Designing a nanobody against a SprT-like domain-containing protein

The site on this SprT-like domain-containing protein from Gammaproteobacteria is largely helical and mixes small, bulky nonpolar and charged side chains. A binder must cover an uneven, oily surface without crowding it or stranding a polar group away from water. The structures and binding outcomes here all come from computation, with no experimental measurement behind them.

Target sequence: MDSTDAIAALMSWAVMLSHYPSPTHLPVIEYAPHRFFVEHACGGKKCGAIGWYDNQGTIYIDERLKSQDTVSTRGLIVHEMVHYLQDLSGKFDPTGCRDSRLREQEAYAIQREFIARAAGQAAFLTVMFRDC

Starting nanobody: EVQLVESGGGLVQPGGSLRLSCVGSGRNFGFIFVGWYRQAPGQEPEFLARIFLTGIAVYADSVKGRFTISRDLAKSTVYLQMDYLKPEDTAVYYCNAETFETFSDAWGQGTQVTVSS

Predicted structure:
């Protein structure tokens, strides 16, 4: 399965599990070093973030995962694809802290469901929220 | 539990057209993708086309411009329209799917396509 196939398959899962409409365009997947996530996703604070959606159609994944086609890596991409779908929906206030928590709660729930179906067992996920 | 049934194969003259159907059934039938492959005797299986739930279609270079994959979600059916058929298109055509129940492919039994004068 080439890169287009993989992205289309994961988006199909994200759409099915989230019940958001199918998008007309797929997000772009980019790989970045950990320092990118510290700077852009975590505001310069040390953090464990390995996935991030930029609200402009690009999903960033930690470059150490580039060669790892695992259920866990696929689940991370599905999580960020939920953010892509949320962005397209217009359902959330992009600047609101409560909506940030709601977006992450939804994305984690869908990630957990994807991994459970793929692995046949429950998944443990470390949750990261902005405090309000 | 998910079953796929191909139909629409047969004998056709060179330059002719056929439309294959892949009908899915079973509890909670739904697909992430449905694809088409073919295999001639003594040959390796060849990927032809795939359509995803999102509507995105992917084609092998060998059939671009001649084959078109499409779907009717209400009928749980995926079609392969084959135009400008050549003798080298002679093969058993199979559909497969990844469904929401599993990550394993489900396969149909195949339908024979023969292109001959």
């Amino acid at each position: 399965m080439d890169s287009t196939d993989a992205i289309a398959a994961l988006m199909s899962w994200a759409v099915m599990l989230s019940h958001y409409p199918s998008p007309t365009h797929l997000p772009v997947i980019e790989y970045a070093p950990h320092r990118f996530f510290v700077e852009h996703a975590c505001g310069g604070k040390k953090c464990g973030a390995i996935g991030w959606y930029d609200n402009q159609g690009t999903i960033y994944i930690d470059e150490r995962l580039k060669s790892q086609d695992t259920v866990s890596t696929r689940g991370l991409i599905v999580h960020e694809m939920v953010h892509y779908l949320q962005d397209l929906s217009g359902k959330f206030d992009p600047t609101g802290c409560r909506d940030s928590r709601l977006r992450e709660q939804e994305a984690y729930a869908i990630q957990r469901e994807f991994i459970a179906r793929a692995a046949g067992q429950a998944a443990f996920l470390t949750v990261m929220f902005r405090d309000c | 539990e998910v079953q796929l049934v191909e139909s629409g194969g047969g004998l056709v003259q060179p330059g002719g057209s056929l439309r294959l159907s892949c009908v899915g059934s079973g509890r909670n039938f739904g697909f992430i993708f449905v694809g088409w492959y073919r295999q001639a005797p003594g040959q390796e299986p060849e990927f032809l086309a795939r359509i995803f739930l999102t509507g995105i279609a992917v084609y092998a270079d060998s059939v671009k411009g001649r084959f078109t994959i499409s779907r009717d979600l209400a009928k749980s059916t995926v079609y392969l329209q084959m135009d400008y058929l050549k003798p080298e298109d002679t093969a058993v055509y199979y559909c497969n799917a990844e469904t929401f129940e599993t990550f394993s492919d489900a396969w149909g039994q195949g339908t024979q396509v023969t292109v001959s004068s």

Numbering runs sequentially along each chain rather than by an antibody convention. Initially, the binder's three loops, CDR1 to CDR3, mainly meet the target helix spanning D5 to M16, with further contacts at target L26, R117 and A118. Each round alters the best design so far and is compared with it.

1. What does L53F in CDR2 do?

Prediction: The variant binds much more tightly in the model and is carried forward. Leucine lies against target S12 and M16; phenylalanine keeps both and reaches V15, so its broader ring probably covers more nonpolar surface. Binder T54 gains target S22 and binder F100 gains S12, although binder I32 leaves S12 and binder E98 loses its hydrogen bond to target W13.

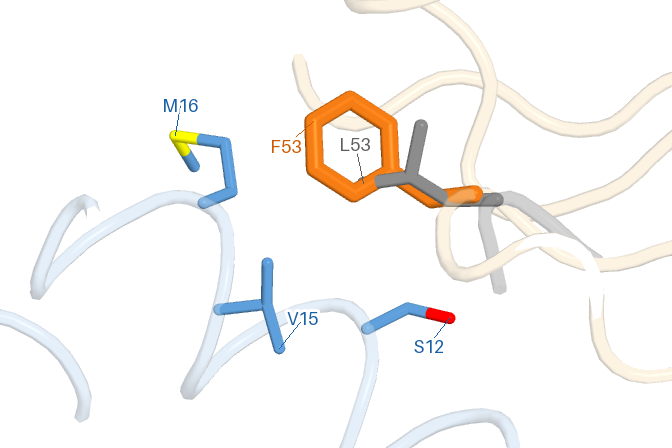
L53F beside target S12, V15 and M16, with the old side chain gray, the new one orange and target residues blue. These views use one predicted model apiece and draw its polar contacts as dashes; a bond that most other predictions lack is treated as absent in the text.

2. How does F52W/I56D/F100L/F103L, spanning CDR2 and CDR3, fare?

Prediction: It ranks far worse and is dropped. No reliable binding arrangement emerges. Beforehand, binder I56 rests on target L26, and the three phenylalanines cover target D5, A8, A9, S12, W13 and M16. A charged aspartate may suit the leucine poorly, but no substitution can be blamed individually.

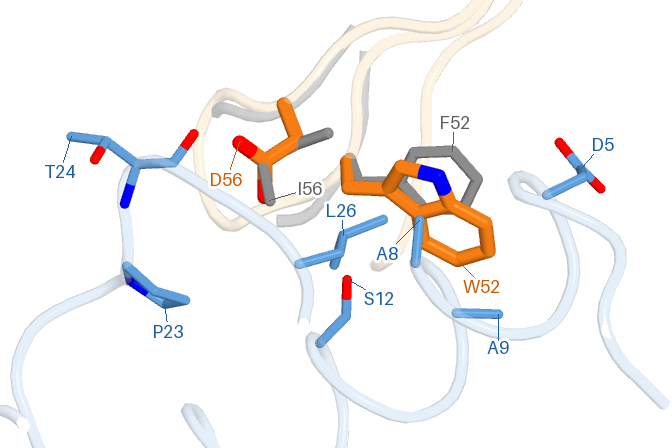
F52W and I56D overlaid on the earlier pose, near target D5, A8, A9 and L26.

3. What follows from V58T/F103L, in CDR2 and CDR3?

Prediction: The pair is advantageous and is kept. Binder V58 only grazes target T4, whereas the similarly sized threonine rests against target D5 and hydrogen-bonds to it. Position 103 gives up target W13 and merely brushes A118, while binder F33 picks up target M1. A hydroxyl suits the acidic D5 and may explain the gain, though it is not tested alone.

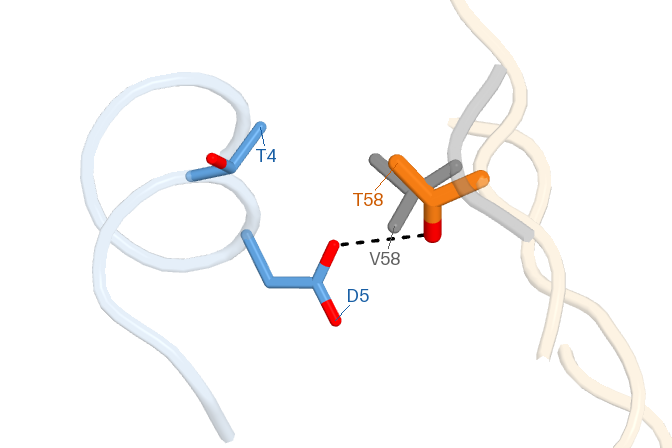
V58T beside target T4 and D5.

4. How does F52G/T58I/L103F, in the same loops, compare?

Prediction: The combination is severely damaging and is discarded, with no dependable docking. Glycine removes the ring covering target D5, A8 and A9, and isoleucine removes the hydroxyl bonded to D5. These losses seem likelier causes than restoring phenylalanine at 103, where leucine has only a faint contact with target A118.

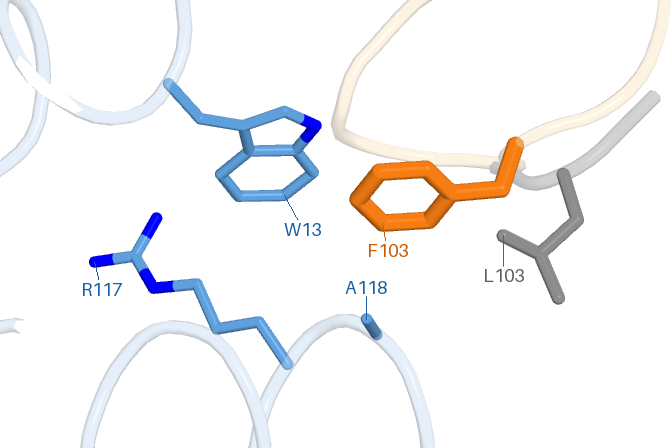
L103F overlaid on the earlier pose, near target W13, R117 and A118.

5. What is the effect of F33M/F53A/T54H, in CDR1 and CDR2?

Prediction: It ranks far worse and is set aside, leaving the placement uncertain. Binder F33 previously touches target M1, F53 covers target S12, V15 and M16, and T54 meets target M11, V15 and S22. Alanine plausibly uncovers the patch from round 1, and histidine may fit awkwardly beside it.

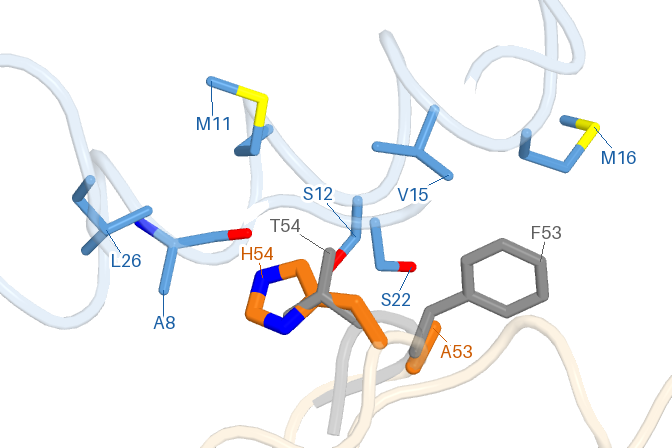
T54H and F53A overlaid on the earlier pose, near target M11, S12, V15, M16 and S22.

6. What happens with I32F/F52Y/T54S/I56Y, also in CDR1 and CDR2?

Prediction: Much weaker binding is expected, and the variant is dropped. The model cannot place it with confidence. Larger aromatics replace binder I32 against target A9 and W13, F52 against the helix, and I56 against target L26, while serine removes a methyl group near target M11 and V15. Crowding is possible, but the cause is unresolved.

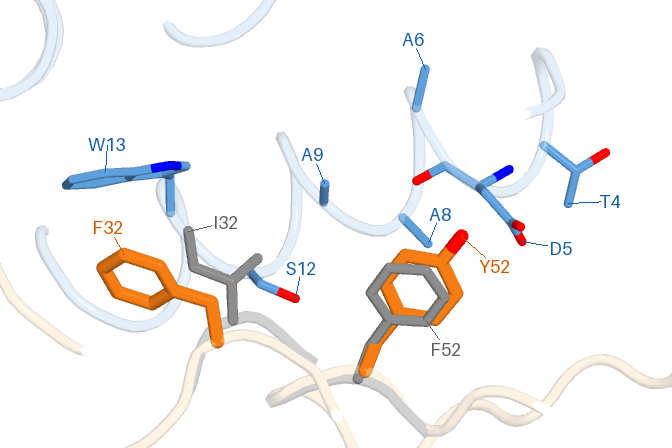
I32F and F52Y overlaid on the earlier pose, near target D5, A8, A9 and W13.

7. What does I56V in CDR2 do by itself?

Prediction: It is heavily damaging and is not kept. Isoleucine sits against target L26, and with valine no trustworthy complex forms. Valine is just one carbon smaller, which suggests that nonpolar bulk or reach matters here.

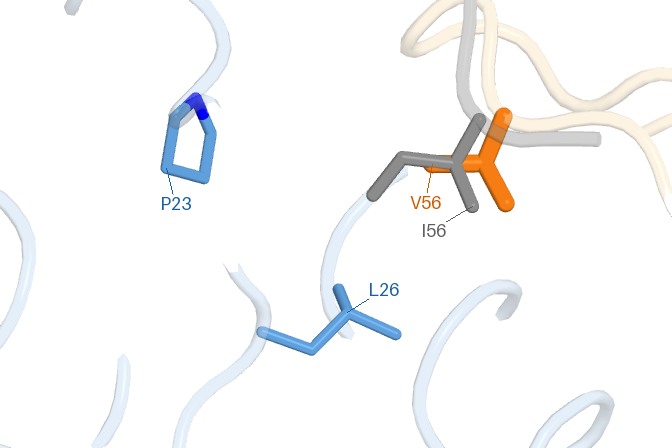
I56V beside target P23 and L26.

8. Where does F33S/T54V/T58I, across CDR1 and CDR2, rank?

Prediction: It ranks far worse and is discarded. Binder V54 keeps threonine's contacts and adds target S12, including a backbone hydrogen bond. However, S33 loses target M1, I58 touches target D5 without hydrogen bonding, and binder R50 loses its salt bridge to D5. Depriving that carboxylate of both partners probably outweighs the gain.

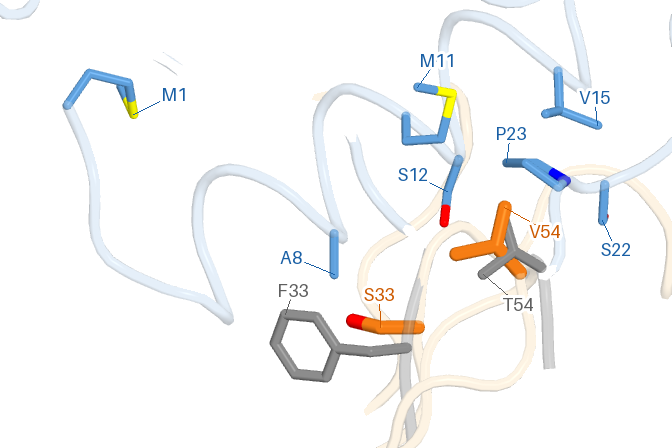
T54V and F33S near target M1, M11, S12, V15 and S22.

9. How does I56V fare when combined with CDR1's F29S?

Prediction: F29S/I56V is strongly damaging and is dropped. Neither residue at 29 holds a steady target contact, and valine still touches target L26, so the contacts do not explain the decline. Round 7 makes I56V the likelier cause.

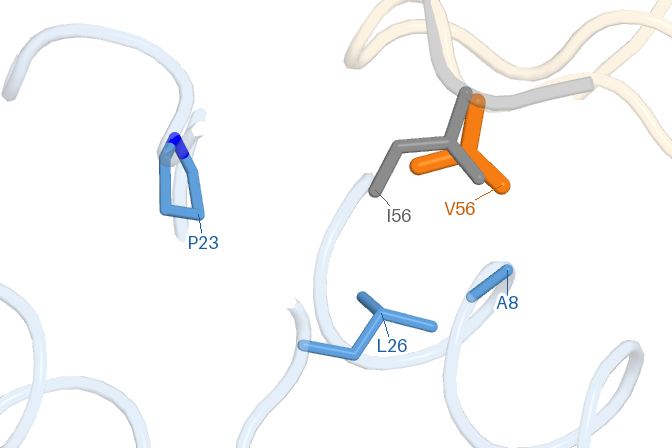
I56V beside target A8, P23 and L26.

10. What does F33Y in CDR1 change?

Prediction: It is tolerated, ranking about the same, and is not adopted. Both rings lie against target M1, and the added hydroxyl finds no evident partner. Binder T58 loses some packing against target D5 at no clear cost.

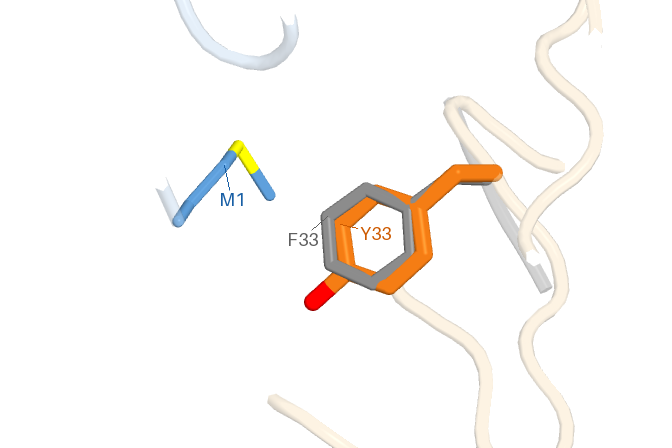
F33Y beside target M1.

11. What comes of F52W/T54I/I56L, all in CDR2?

Prediction: The variant ranks better and becomes the best design so far. Tryptophan covers the same target D5, A8 and A9, and leucine retains target L26. Binder I54 adds target S12 to M11, V15 and S22, plausibly fitting this partly oily patch more fully than threonine. Binder L103 also settles against target W13 and A118, while binder I32, F33 and T58 lose packing on target A9, M1 and D5, respectively.

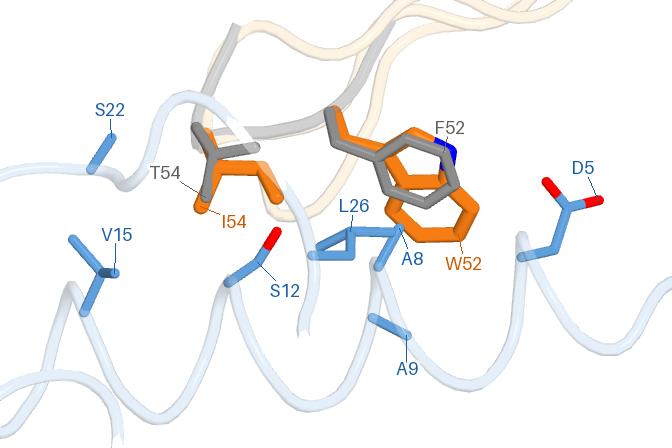
T54I and F52W near target D5, A8, A9, S12, V15 and S22.

12. How does R50Y/F100S, in CDR2 and CDR3, compare?

Prediction: It binds far more weakly in the model and is rejected. No convincing arrangement remains. Tyrosine cannot reproduce arginine's salt bridge with target D5, and serine cannot cover target S12, W13 and M16 as phenylalanine does. Either loss could be responsible.

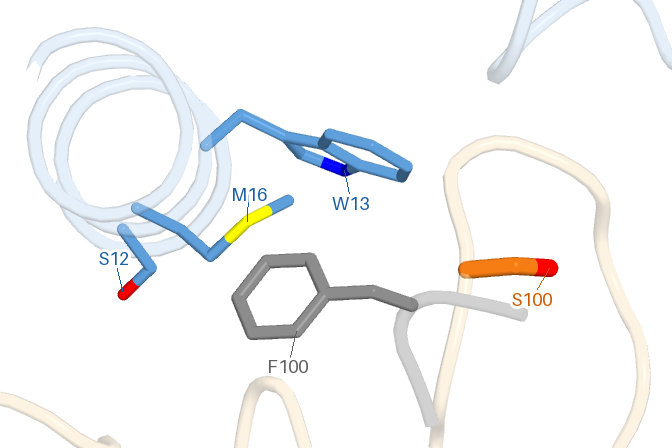
F100S overlaid on the earlier pose, near target S12, W13 and M16.

13. What does the CDR2 reversion W52F do alone?

Prediction: The ranking is essentially unchanged, so W52 stays. Both rings cover target D5, A8 and A9, and binder I32 regains target A9. Tryptophan's extra bulk appears unnecessary, pointing to positions 54 and 56 for the gain in round 11.

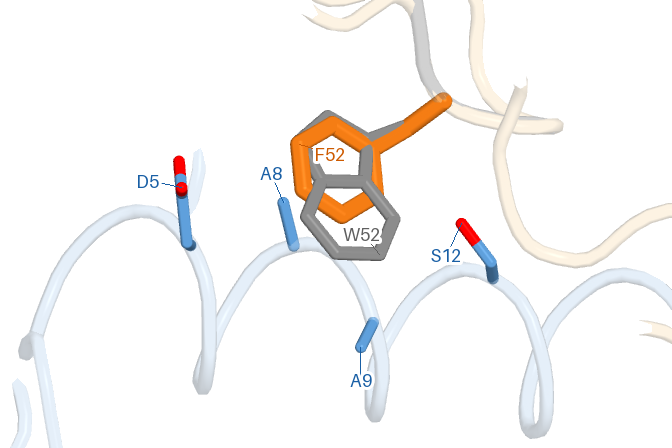
W52F beside target D5, A8, A9 and S12.

14. What results from W52F/I54L/F100I, in CDR2 and CDR3?

Prediction: The set is very damaging and is dropped, with no reliable placement. Since W52F alone is tolerated, suspicion falls on the other two. Leucine branches differently and may fit target M11, S12, V15 and S22 less well, while isoleucine removes the ring against target W13 and M16.

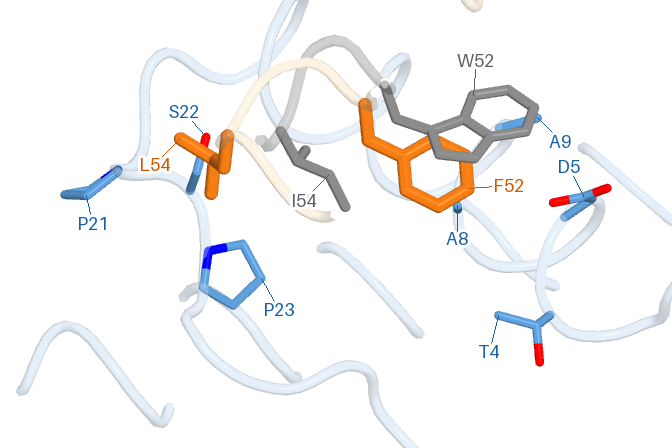
I54L and W52F overlaid on the earlier pose, near target D5, A8, A9 and S22.

15. How does F29S/W52F/A57T/E98L, spanning all three loops, fare?

Prediction: Tighter binding is expected, and all four substitutions are kept. Binder E98 has no steady contact, but leucine nestles against target Q121 and F124. Binder T99 gains a backbone hydrogen bond to target Q121, and binder E101 a salt bridge to target R117, while binder L103 leaves target W13 and A118. Binder F52 keeps tryptophan's contacts, I32 regains target A9, S29 skims target R117, and position 57 still has no steady contact. Replacing a charge with a nonpolar group near F124 may drive the gain, though E98L is not isolated.

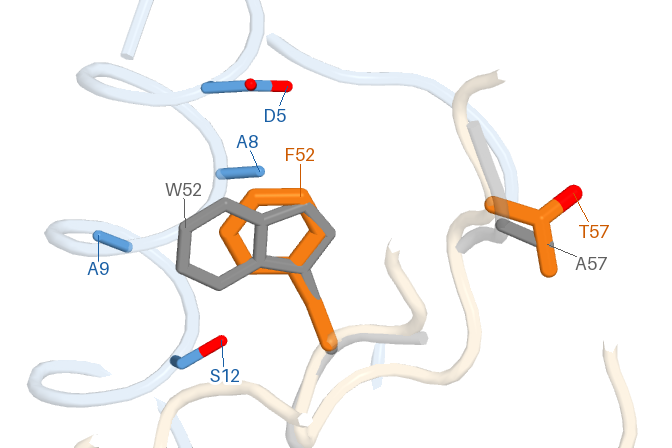
W52F and A57T, with target D5, A8, A9 and S12.

The round 15 design is the best overall, ranking far better than the start with a confidently predicted interface.

Final nanobody: EVQLVESGGGLVQPGGSLRLSCVGSGRNSGFIFVGWYRQAPGQEPEFLARIFFIGLTTYADSVKGRFTISRDLAKSTVYLQMDYLKPEDTAVYYCNALTFETLSDAWGQGTQVTVSS

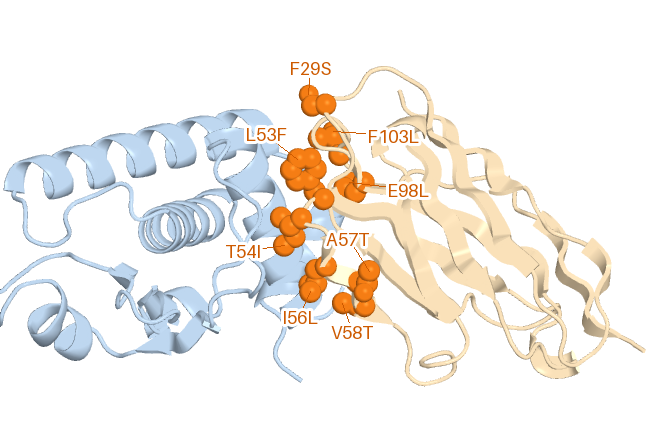
The whole final complex, with the target pale blue, the binder pale orange and side chains that differ from the start as orange spheres.

The predictions favor nonpolar coverage of the target helix, with polar partners for its aspartate. On the binder, that means phenylalanine at 53 over target V15 and M16, phenylalanine or tryptophan at 52 over A8 and A9, and isoleucine or leucine at 56. Evidence from combined substitutions also supports binder I54 against target M11 and V15, I32 and F100 against target W13, and R50 and T58 pairing with target D5. At the second patch, the best design places binder L98 against target F124, E101 opposite target R117, and T99 and T102 in backbone hydrogen bonds with target Q121. The predictions argue against valine at 56 and, less directly, against removing the rings at 52, 53 or 100 or depriving target D5 of its polar partners.